Student: A tryptophan sits in a loop at this site on a Sphingomonas kinase. How does our minibinder meet it?

Target: MPTAHLVFGFLGSGKTTLAKRLELQHNAVRFTPDEWMARLFGEDPPADTFQHRATAILDIMQPIWARCLSLGLNVVLDYGLWSRAERDRVRAVVADLGATSVLWAVSCSDGEARKRIALRNEAAHRSLYIAPATFDLLKARVEPLGVDEPHAVA

Starting binder: DEEAEEAFERKLERFREELEELGLDDEFFRSLSDEQLDELAEQYLANGIDAEAVVRPIQRAMFE

Modelled complex:
């Protein structure tokens, strides 16, 4: 029975590093939407078209990974999955295909995440800067895993 | 001094206008209170970041 590995994590948590490891460990196909955005449209795509392009990427990805599961391949969805509704939707799609889902929770301390973001701000162009107040507001949008949501810890 | 403060306040006002033009309909920005938006604008402008450069990393972070 194929498995969809769902990766849940916030900025600076090491989410994509885990996703790459799961890809190798489980002989899976990894879907990292940010990678596709960068390869298709560059590291700094225009803000006014970003959402359209993001939606298109996810819309193209879903039938591909669904087909992978139907063929008996494992997949890794490096999606972040901050909202409970999106986690529920993806799990339902996987279940409807007759596959298993495993959700992986990636976290680190706020202090460590802020250090990683601060280093990123120093190393990057100003177009990649994330102010401290932005970090707090984005973190507030993460819906924690419910007690009814089983998960693996990396 | 007064000239620097007046110049900064004009930049802040223009920054808010630019964010509105970029679409406070973005899910992240639309959910902000006026106070939260002001705080963000001040932090970005204090670091020399204009409004256009603010939206991209946020959109990318929410897409990751």
């Amino acid at each position: 029975m194929p498995t969809a590995h769902l990766v849940f994590g916030f900025l600076g948590s090491g989410k994509t590093t885990l996703a790459k490891r799961l890809e190798l460990q489980h002989n899976a196909v990894r879907f990292t939407p940010d990678e596709w955005m960068a390869r298709l449209f560059g590291e700094d795509p225009p803000a006014d078209t970003f959402q359209h392009r993001a939606t298109a990427i996810l819309d193209i990805m879903q039938p591909i990974w669904a087909r992978c599961l139907s063929l008996g391949l494992n997949v890794v969805l490096d999606y972040g999955l901050w909202s409970r509704a999106e986690r529920d939707r993806v799990r339902a799609v996987v279940a409807d295909l007759g596959a298993t889902s495993v959700l992986w929770a990636v976290s680190c301390s706020d202090g460590e995440a802020r250090k990683r973001i601060a280093l990123r701000n120093e190393a990057a162009h100003r177009s990649l800067y994330i102010a401290p107040a932005t970090f707090d507001l984005l973190k507030a949008r993460v819906e924690p895993l419910g007690v009814d949501e089983p998960h693996a810890v990396a | 001094d007064e000239e620097a403060e007046e110049a900064f306040e004009r930049k802040l006002e223009r920054f808010r206008e630019e964010l509105e033009e970029l679409g406070l309909d973005d899910e992240f920005f639309r959910s902000l209170s006026d106070e939260q938006l002001d705080e963000l604008a001040e932090q970005y402008l204090a670091n020399g970041i204009d409004a256009e450069a603010v939206v991209r990393p946020i959109q990318r972070a929410m897409f990751e």

Tutor: Binder Met62 rests against that tryptophan, Trp82, while binder helices 2, 3 and 4 spread over the surrounding surface. All structures and binding effects here are computational predictions, not measurements. Each step is compared with the parent sequence, the best design so far.

Student: Assume F28L, L32V, A53M and Q59K are introduced. Is binding predicted to drop?

Tutor: Yes, sharply, with no reliable pose. Binder Phe28 and Leu32 cover target Leu137, and Phe28 also reaches Leu138 and Arg141. Smaller side chains may leave this patch underfilled, though no substitution is tested alone.

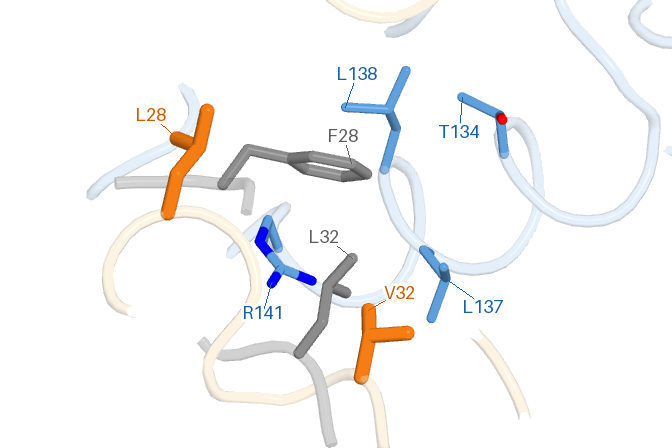
F28L and L32V overlaid on the parent's pose near target Leu137, Leu138 and Arg141, with old side chains gray, new ones orange and target residues blue. These views use one predicted model apiece and draw its polar contacts as dashes; some don't hold up in repeat predictions, and the text doesn't count them.

Student: Do E39A, L40F and E64I tend to improve or spoil binding?

Tutor: They are predicted to spoil it badly, leaving the placement uncertain. Binder Glu64 loses an awkward charge beside target Asp34, but Glu39 and Leu40, which lie against target Ala133 and Thr134, change size and may no longer fit.

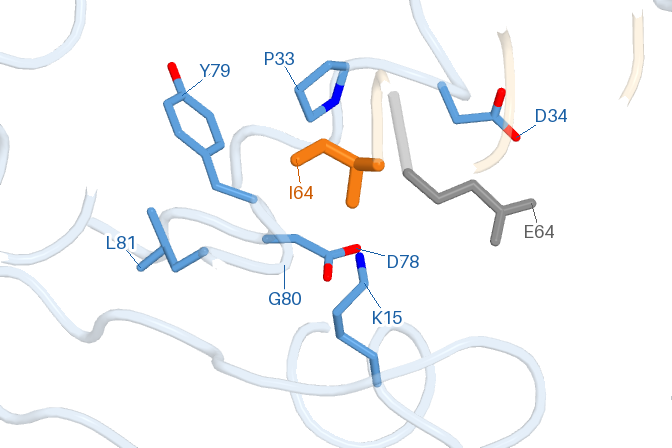
E64I beside target Lys15, Pro33 and Asp34.

Student: Would ordering Y44F, P57M and E64D give me a better binder?

Tutor: No, a far worse one is predicted, without a dependable pose. Binder Tyr44 hydrogen-bonds to target Thr134 and the Ala131 backbone. Phenylalanine lacks the hydroxyl, a plausible cost, and Asp64 keeps the negative charge.

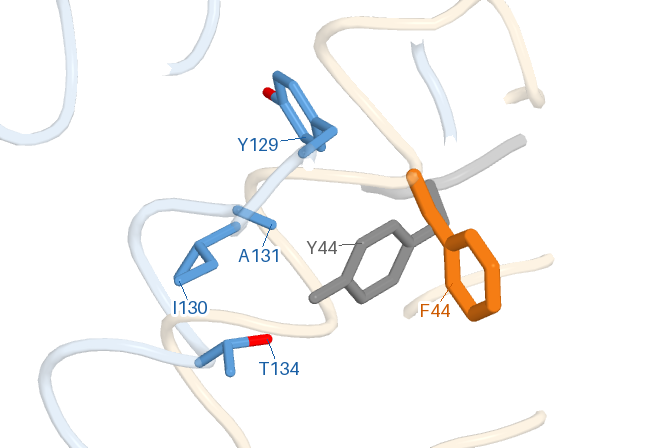
Y44F overlaid on the parent's pose near target Tyr129, Ala131 and Thr134.

Student: Does the G48K, I49E, R56Q, F63M variant show enhanced affinity?

Tutor: No, predicted affinity is greatly diminished and no pose is convincing. Glutamine cannot keep binder Arg56's salt bridge to target Asp44. Methionine may also fill less well the largely hydrophobic pocket where binder Phe63 meets target Met37, Phe50, Ile57 and Leu58.

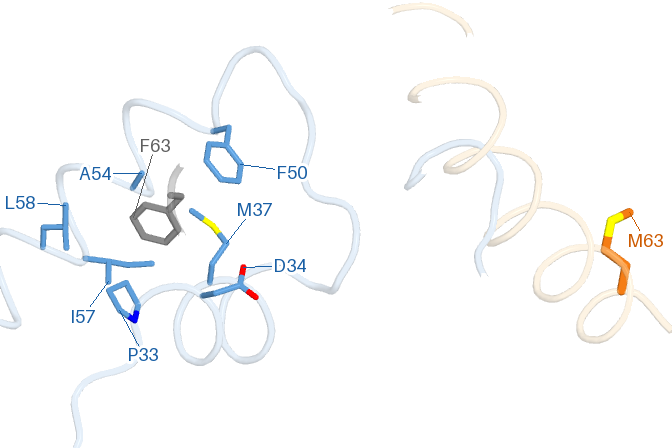
F63M overlaid on the parent's pose among target Met37, Phe50, Ile57 and Leu58.

Student: Assess whether E9R, I49F and A53E damage binding.

Tutor: They do; predicted binding suffers heavily and the pose is unresolved. Binder Ile49 lies against target Arg126 and Tyr129, binder Ala53 touches target Ser127, and binder Glu9 has no steady partner. These contacts don't explain the loss.

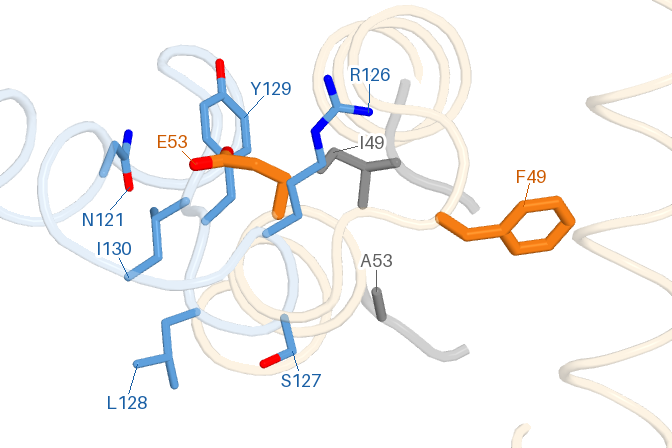
I49F and A53E overlaid on the parent's pose near target Arg126, Ser127 and Tyr129.

Student: With F28E, A61L and F63Y, is binding predicted to drop?

Tutor: Yes, steeply, with no trustworthy placement. Binder position 28 puts a charge where a ring covers target leucines, position 63 brings a hydroxyl to a greasy pocket, and position 61 grows beside target Leu11. Any could contribute.

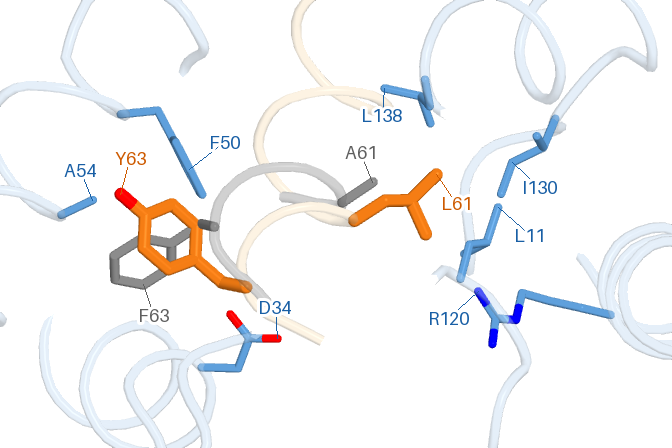
F63Y and A61L near target Leu11, Phe50 and Ala54.

Student: Do A46R, N47R, I49F and E64Q tend to help or hurt?

Tutor: They improve predicted binding, and this becomes the parent sequence. Binder Gln64 sheds the charge beside target Asp34 and just brushes Tyr79, Gly80 and Leu81. Binder Arg47 and Phe49 keep contact with target Tyr129 but lose Arg126, while binder Arg46 has no steady partner. Less repulsion may help, but the credit belongs to the group.

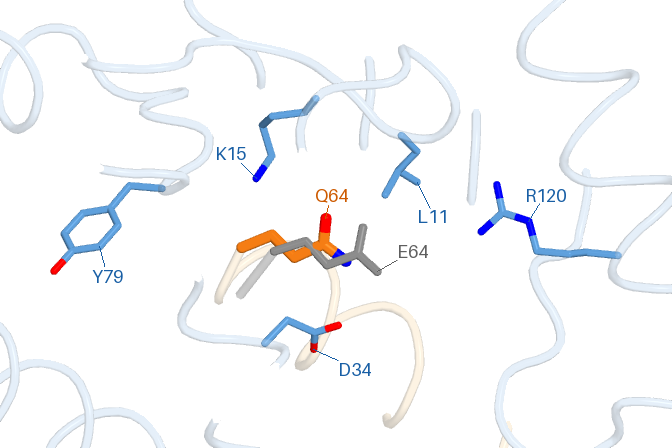
E64Q near target Lys15, Asp34 and Tyr79.

Student: Would ordering F28R, S31G, Y44K and Q64V give me a better binder?

Tutor: No, the prediction is much worse, and the pose is in doubt. Binder Phe28 and Tyr44 both trade rings for positive chains, probably sacrificing their fit against target Leu137 and Tyr129, respectively.

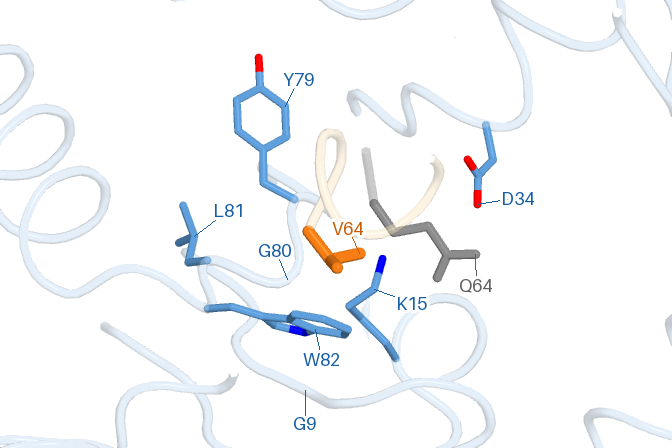
Q64V near target Tyr79, Gly80 and Leu81.

Student: Does the Q43L, R56M, Q59L, F63Y variant show enhanced affinity?

Tutor: No, modelled affinity falls steeply, with no settled pose. Binder Gln43 and Gln59 hydrogen-bond to the target backbone at Ala133 and Ala47, and binder Arg56 pairs with target Asp44. Hydrophobic replacements cannot supply those side-chain bonds, and the pocket ring again gains a hydroxyl.

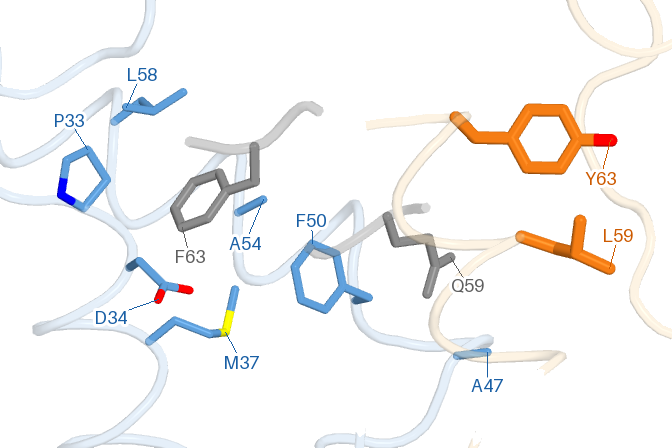
F63Y and Q59L overlaid on the parent's pose near target Met37, Ala47 and Phe50.

Student: Assess whether E27D, Y44W, E52R and P57R damage binding.

Tutor: They do, severely, in a prediction with no clear placement. Tryptophan may not reproduce binder Tyr44's hydrogen bonds, and binder Glu52, which bonds to the target's Ala47 backbone, reverses its charge.

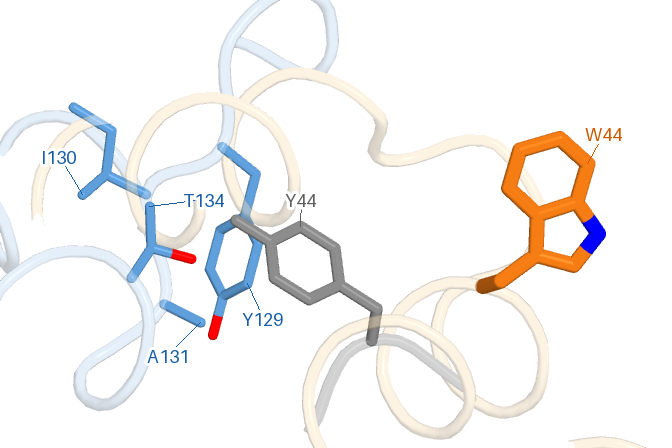
Y44W overlaid on the parent's pose near target Tyr129, Ala131 and Thr134.

Student: Assume P57S, Q59L and M62K go in. Is binding predicted to drop?

Tutor: Yes, greatly, and no reliable pose emerges. Binder Pro57 touches target Leu128 and Tyr129, and binder Met62 touches target Leu138. Leucine at binder position 59 lacks the amide that can bond to target Ala47, one possible cause.

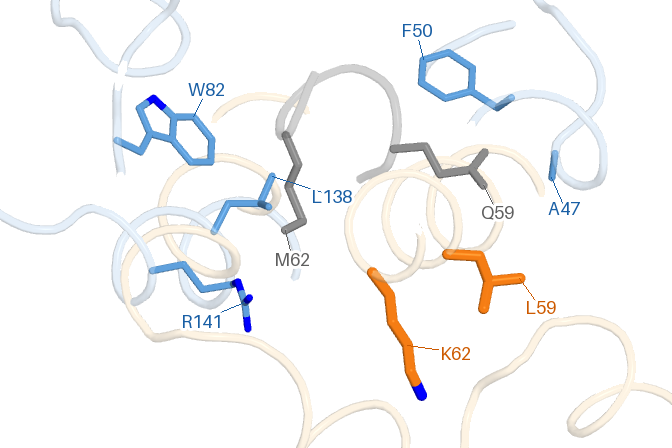
Q59L and M62K overlaid on the parent's pose near target Ala47, Phe50, Trp82 and Leu138.

Student: Do Y44V, A53M and F63V tend to improve or spoil binding?

Tutor: They spoil predicted binding badly, leaving the pose uncertain. Valine is probably too short to replace either binder Tyr44 along target Tyr129 or binder Phe63 in its pocket.

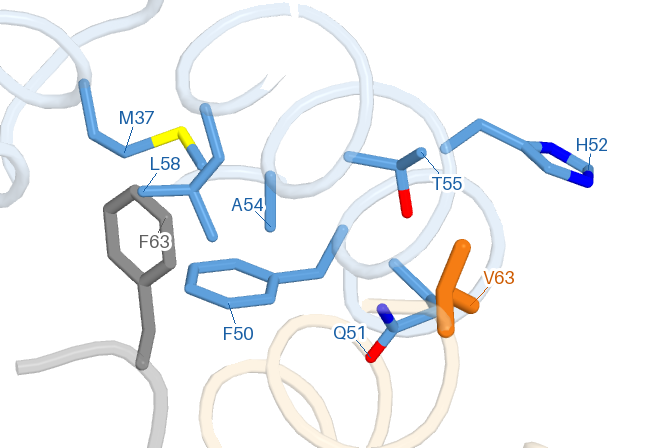
F63V overlaid on the parent's pose near target Met37, Phe50 and Leu58.

Student: Would ordering F28L, F49P and R60K give me a better binder?

Tutor: No, a far worse one is expected. Binder Leu28 keeps target Arg141 but loses Leu137 and Leu138, binder Pro49 leaves target Tyr129, and binder Lys60 lacks arginine's salt bridge to target Asp34. Keeping a positive charge does not preserve that pairing here.

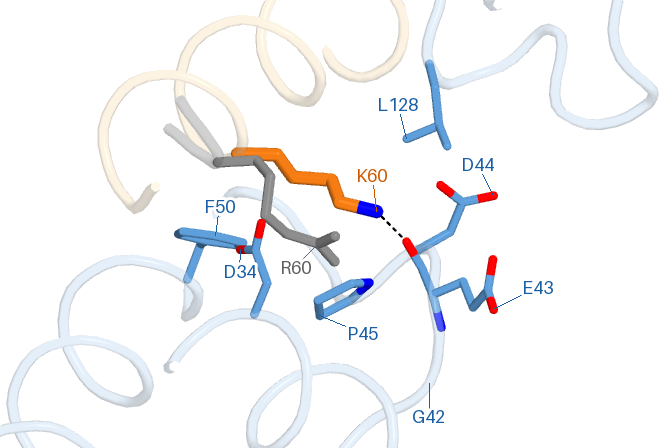
R60K near target Asp34, Glu43, Phe50 and Leu128.

Student: Does the L32K, Q43M, F49M, Q64K variant show enhanced affinity?

Tutor: No, computed affinity is much diminished, although binder Lys64 gains a salt bridge to target Asp34. Binder Met43 loses the hydrogen bond to target Ala133, and binder Lys32 brings charge against target Leu137. Those costs may outweigh the gain.

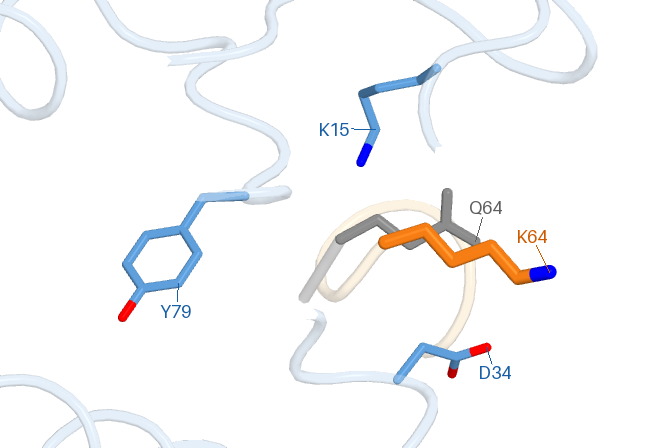
Q64K near target Lys15, Asp34 and Tyr79.

Student: Assess whether Q36E, P57S and M62K damage binding.

Tutor: They don't; predicted binding improves, giving a new parent sequence. Binder Glu36 keeps target Leu137 and adds a salt bridge to Arg141. Binder Lys62 lays its long chain against target Trp82 and Leu138, while binder Ser57 only grazes the surface. P57S and M62K fare badly alongside Q59L, so the difference presumably lies in keeping Gln59, gaining Glu36, or both.

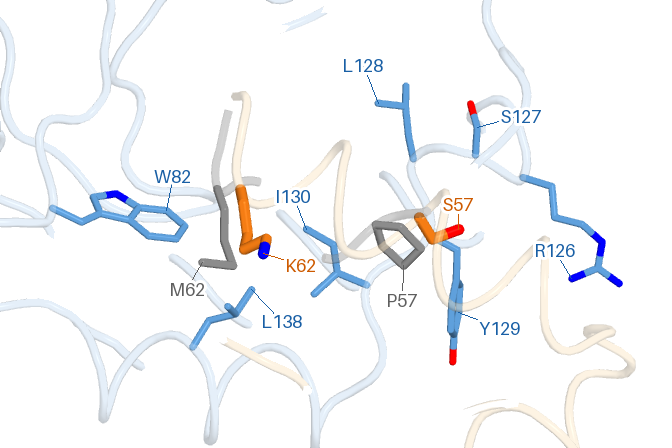
P57S and M62K near target Trp82, Ser127, Tyr129 and Leu138.

Student: With F49K, E52L, Q59E and R60N, is binding predicted to drop?

Tutor: Yes, markedly, with no dependable pose. Asparagine cannot maintain binder Arg60's salt bridges to target Asp34 and Glu43, and both binder residues that bond to the target's Ala47 backbone are replaced.

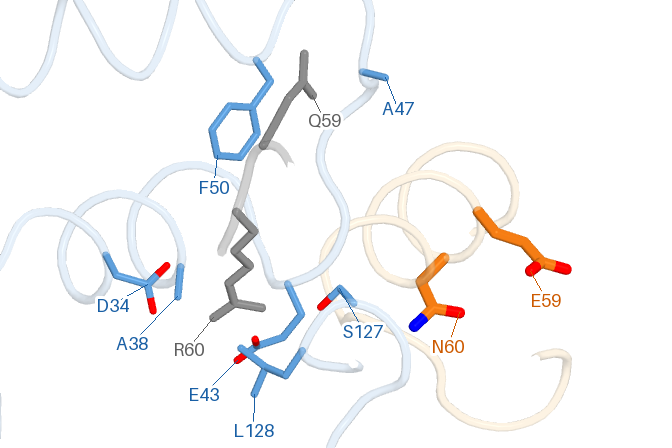
R60N and Q59E overlaid on the parent's pose near target Asp34, Glu43 and Ala47.

Student: Do S31D, Q59E, A61L and K62D tend to help or hurt?

Tutor: They hurt predicted binding greatly. Binder Asp31 gains a salt bridge to target Arg141, but binder Glu36 loses its own. Binder Glu59 drops the bond to target Ala47, perhaps because it cannot donate a hydrogen. Binder Leu61 reaches target Leu138, while the short Asp62 scarcely meets it or target Trp82.

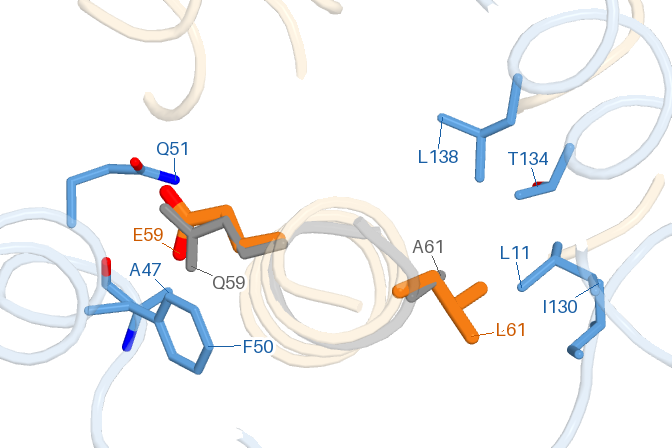
A61L and Q59E near target Leu11, Ala47, Phe50 and Leu138.

Student: Would ordering K11R, D25S and A53E give me a better binder?

Tutor: No, a roughly equivalent one is predicted, so the parent sequence stays. Binder positions 11 and 25 have no steady partners. Binder Glu53 gains a salt bridge to target Arg126, perhaps offset by binder Arg47, Glu52 and Arg60 losing bonds to target Arg126, Ala47 and Glu43, respectively.

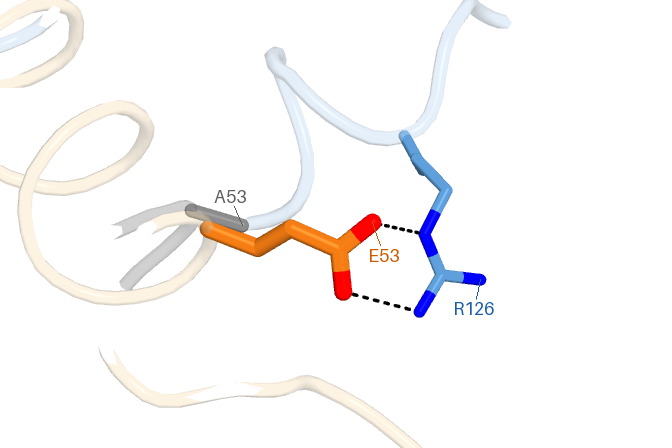
A53E beside target Arg126.

Student: Which design is best overall?

Tutor: The one carrying Q36E, A46R, N47R, I49F, P57S, M62K and E64Q. It is predicted to bind far better than the start, with a confidently modelled interface.

Its sequence: DEEAEEAFERKLERFREELEELGLDDEFFRSLSDEELDELAEQYLRRGFDAEAVVRSIQRAKFQ

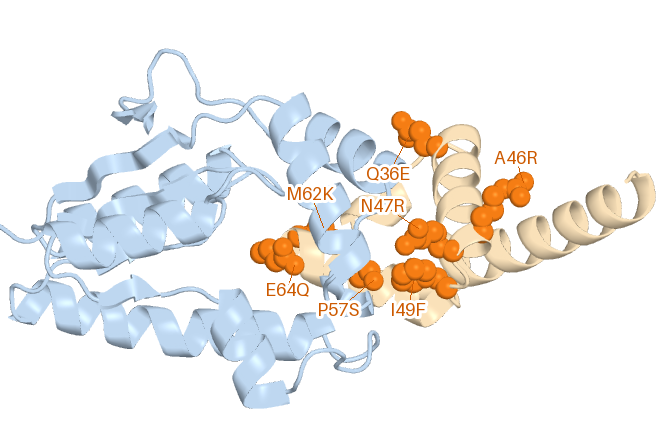
The final complex, with the target pale blue, the binder pale orange and side chains that differ from the start as orange spheres.

Student: What does this target want from a binder?

Tutor: The substitutions come in groups, so single positions are inferences. The predictions favor binder Phe63 in the pocket around target Phe50, binder Phe28 over target Leu137 and Leu138, and binder Tyr44 and Phe49 along target Tyr129. They favor binder Gln43 and Gln59 for hydrogen bonds to the target backbone, and a long chain at binder position 62 against target Trp82.

They also favor matched charges: binder Arg56 with target Asp44, binder Arg60 with target Asp34 and Glu43, and binder Glu36 with target Arg141, plus neutral Gln64 beside target Asp34. They disfavor altering the aromatic residues at binder positions 28, 44 and 63, making the hydrogen-bonding glutamines hydrophobic, and adding a salt bridge at the expense of existing contacts.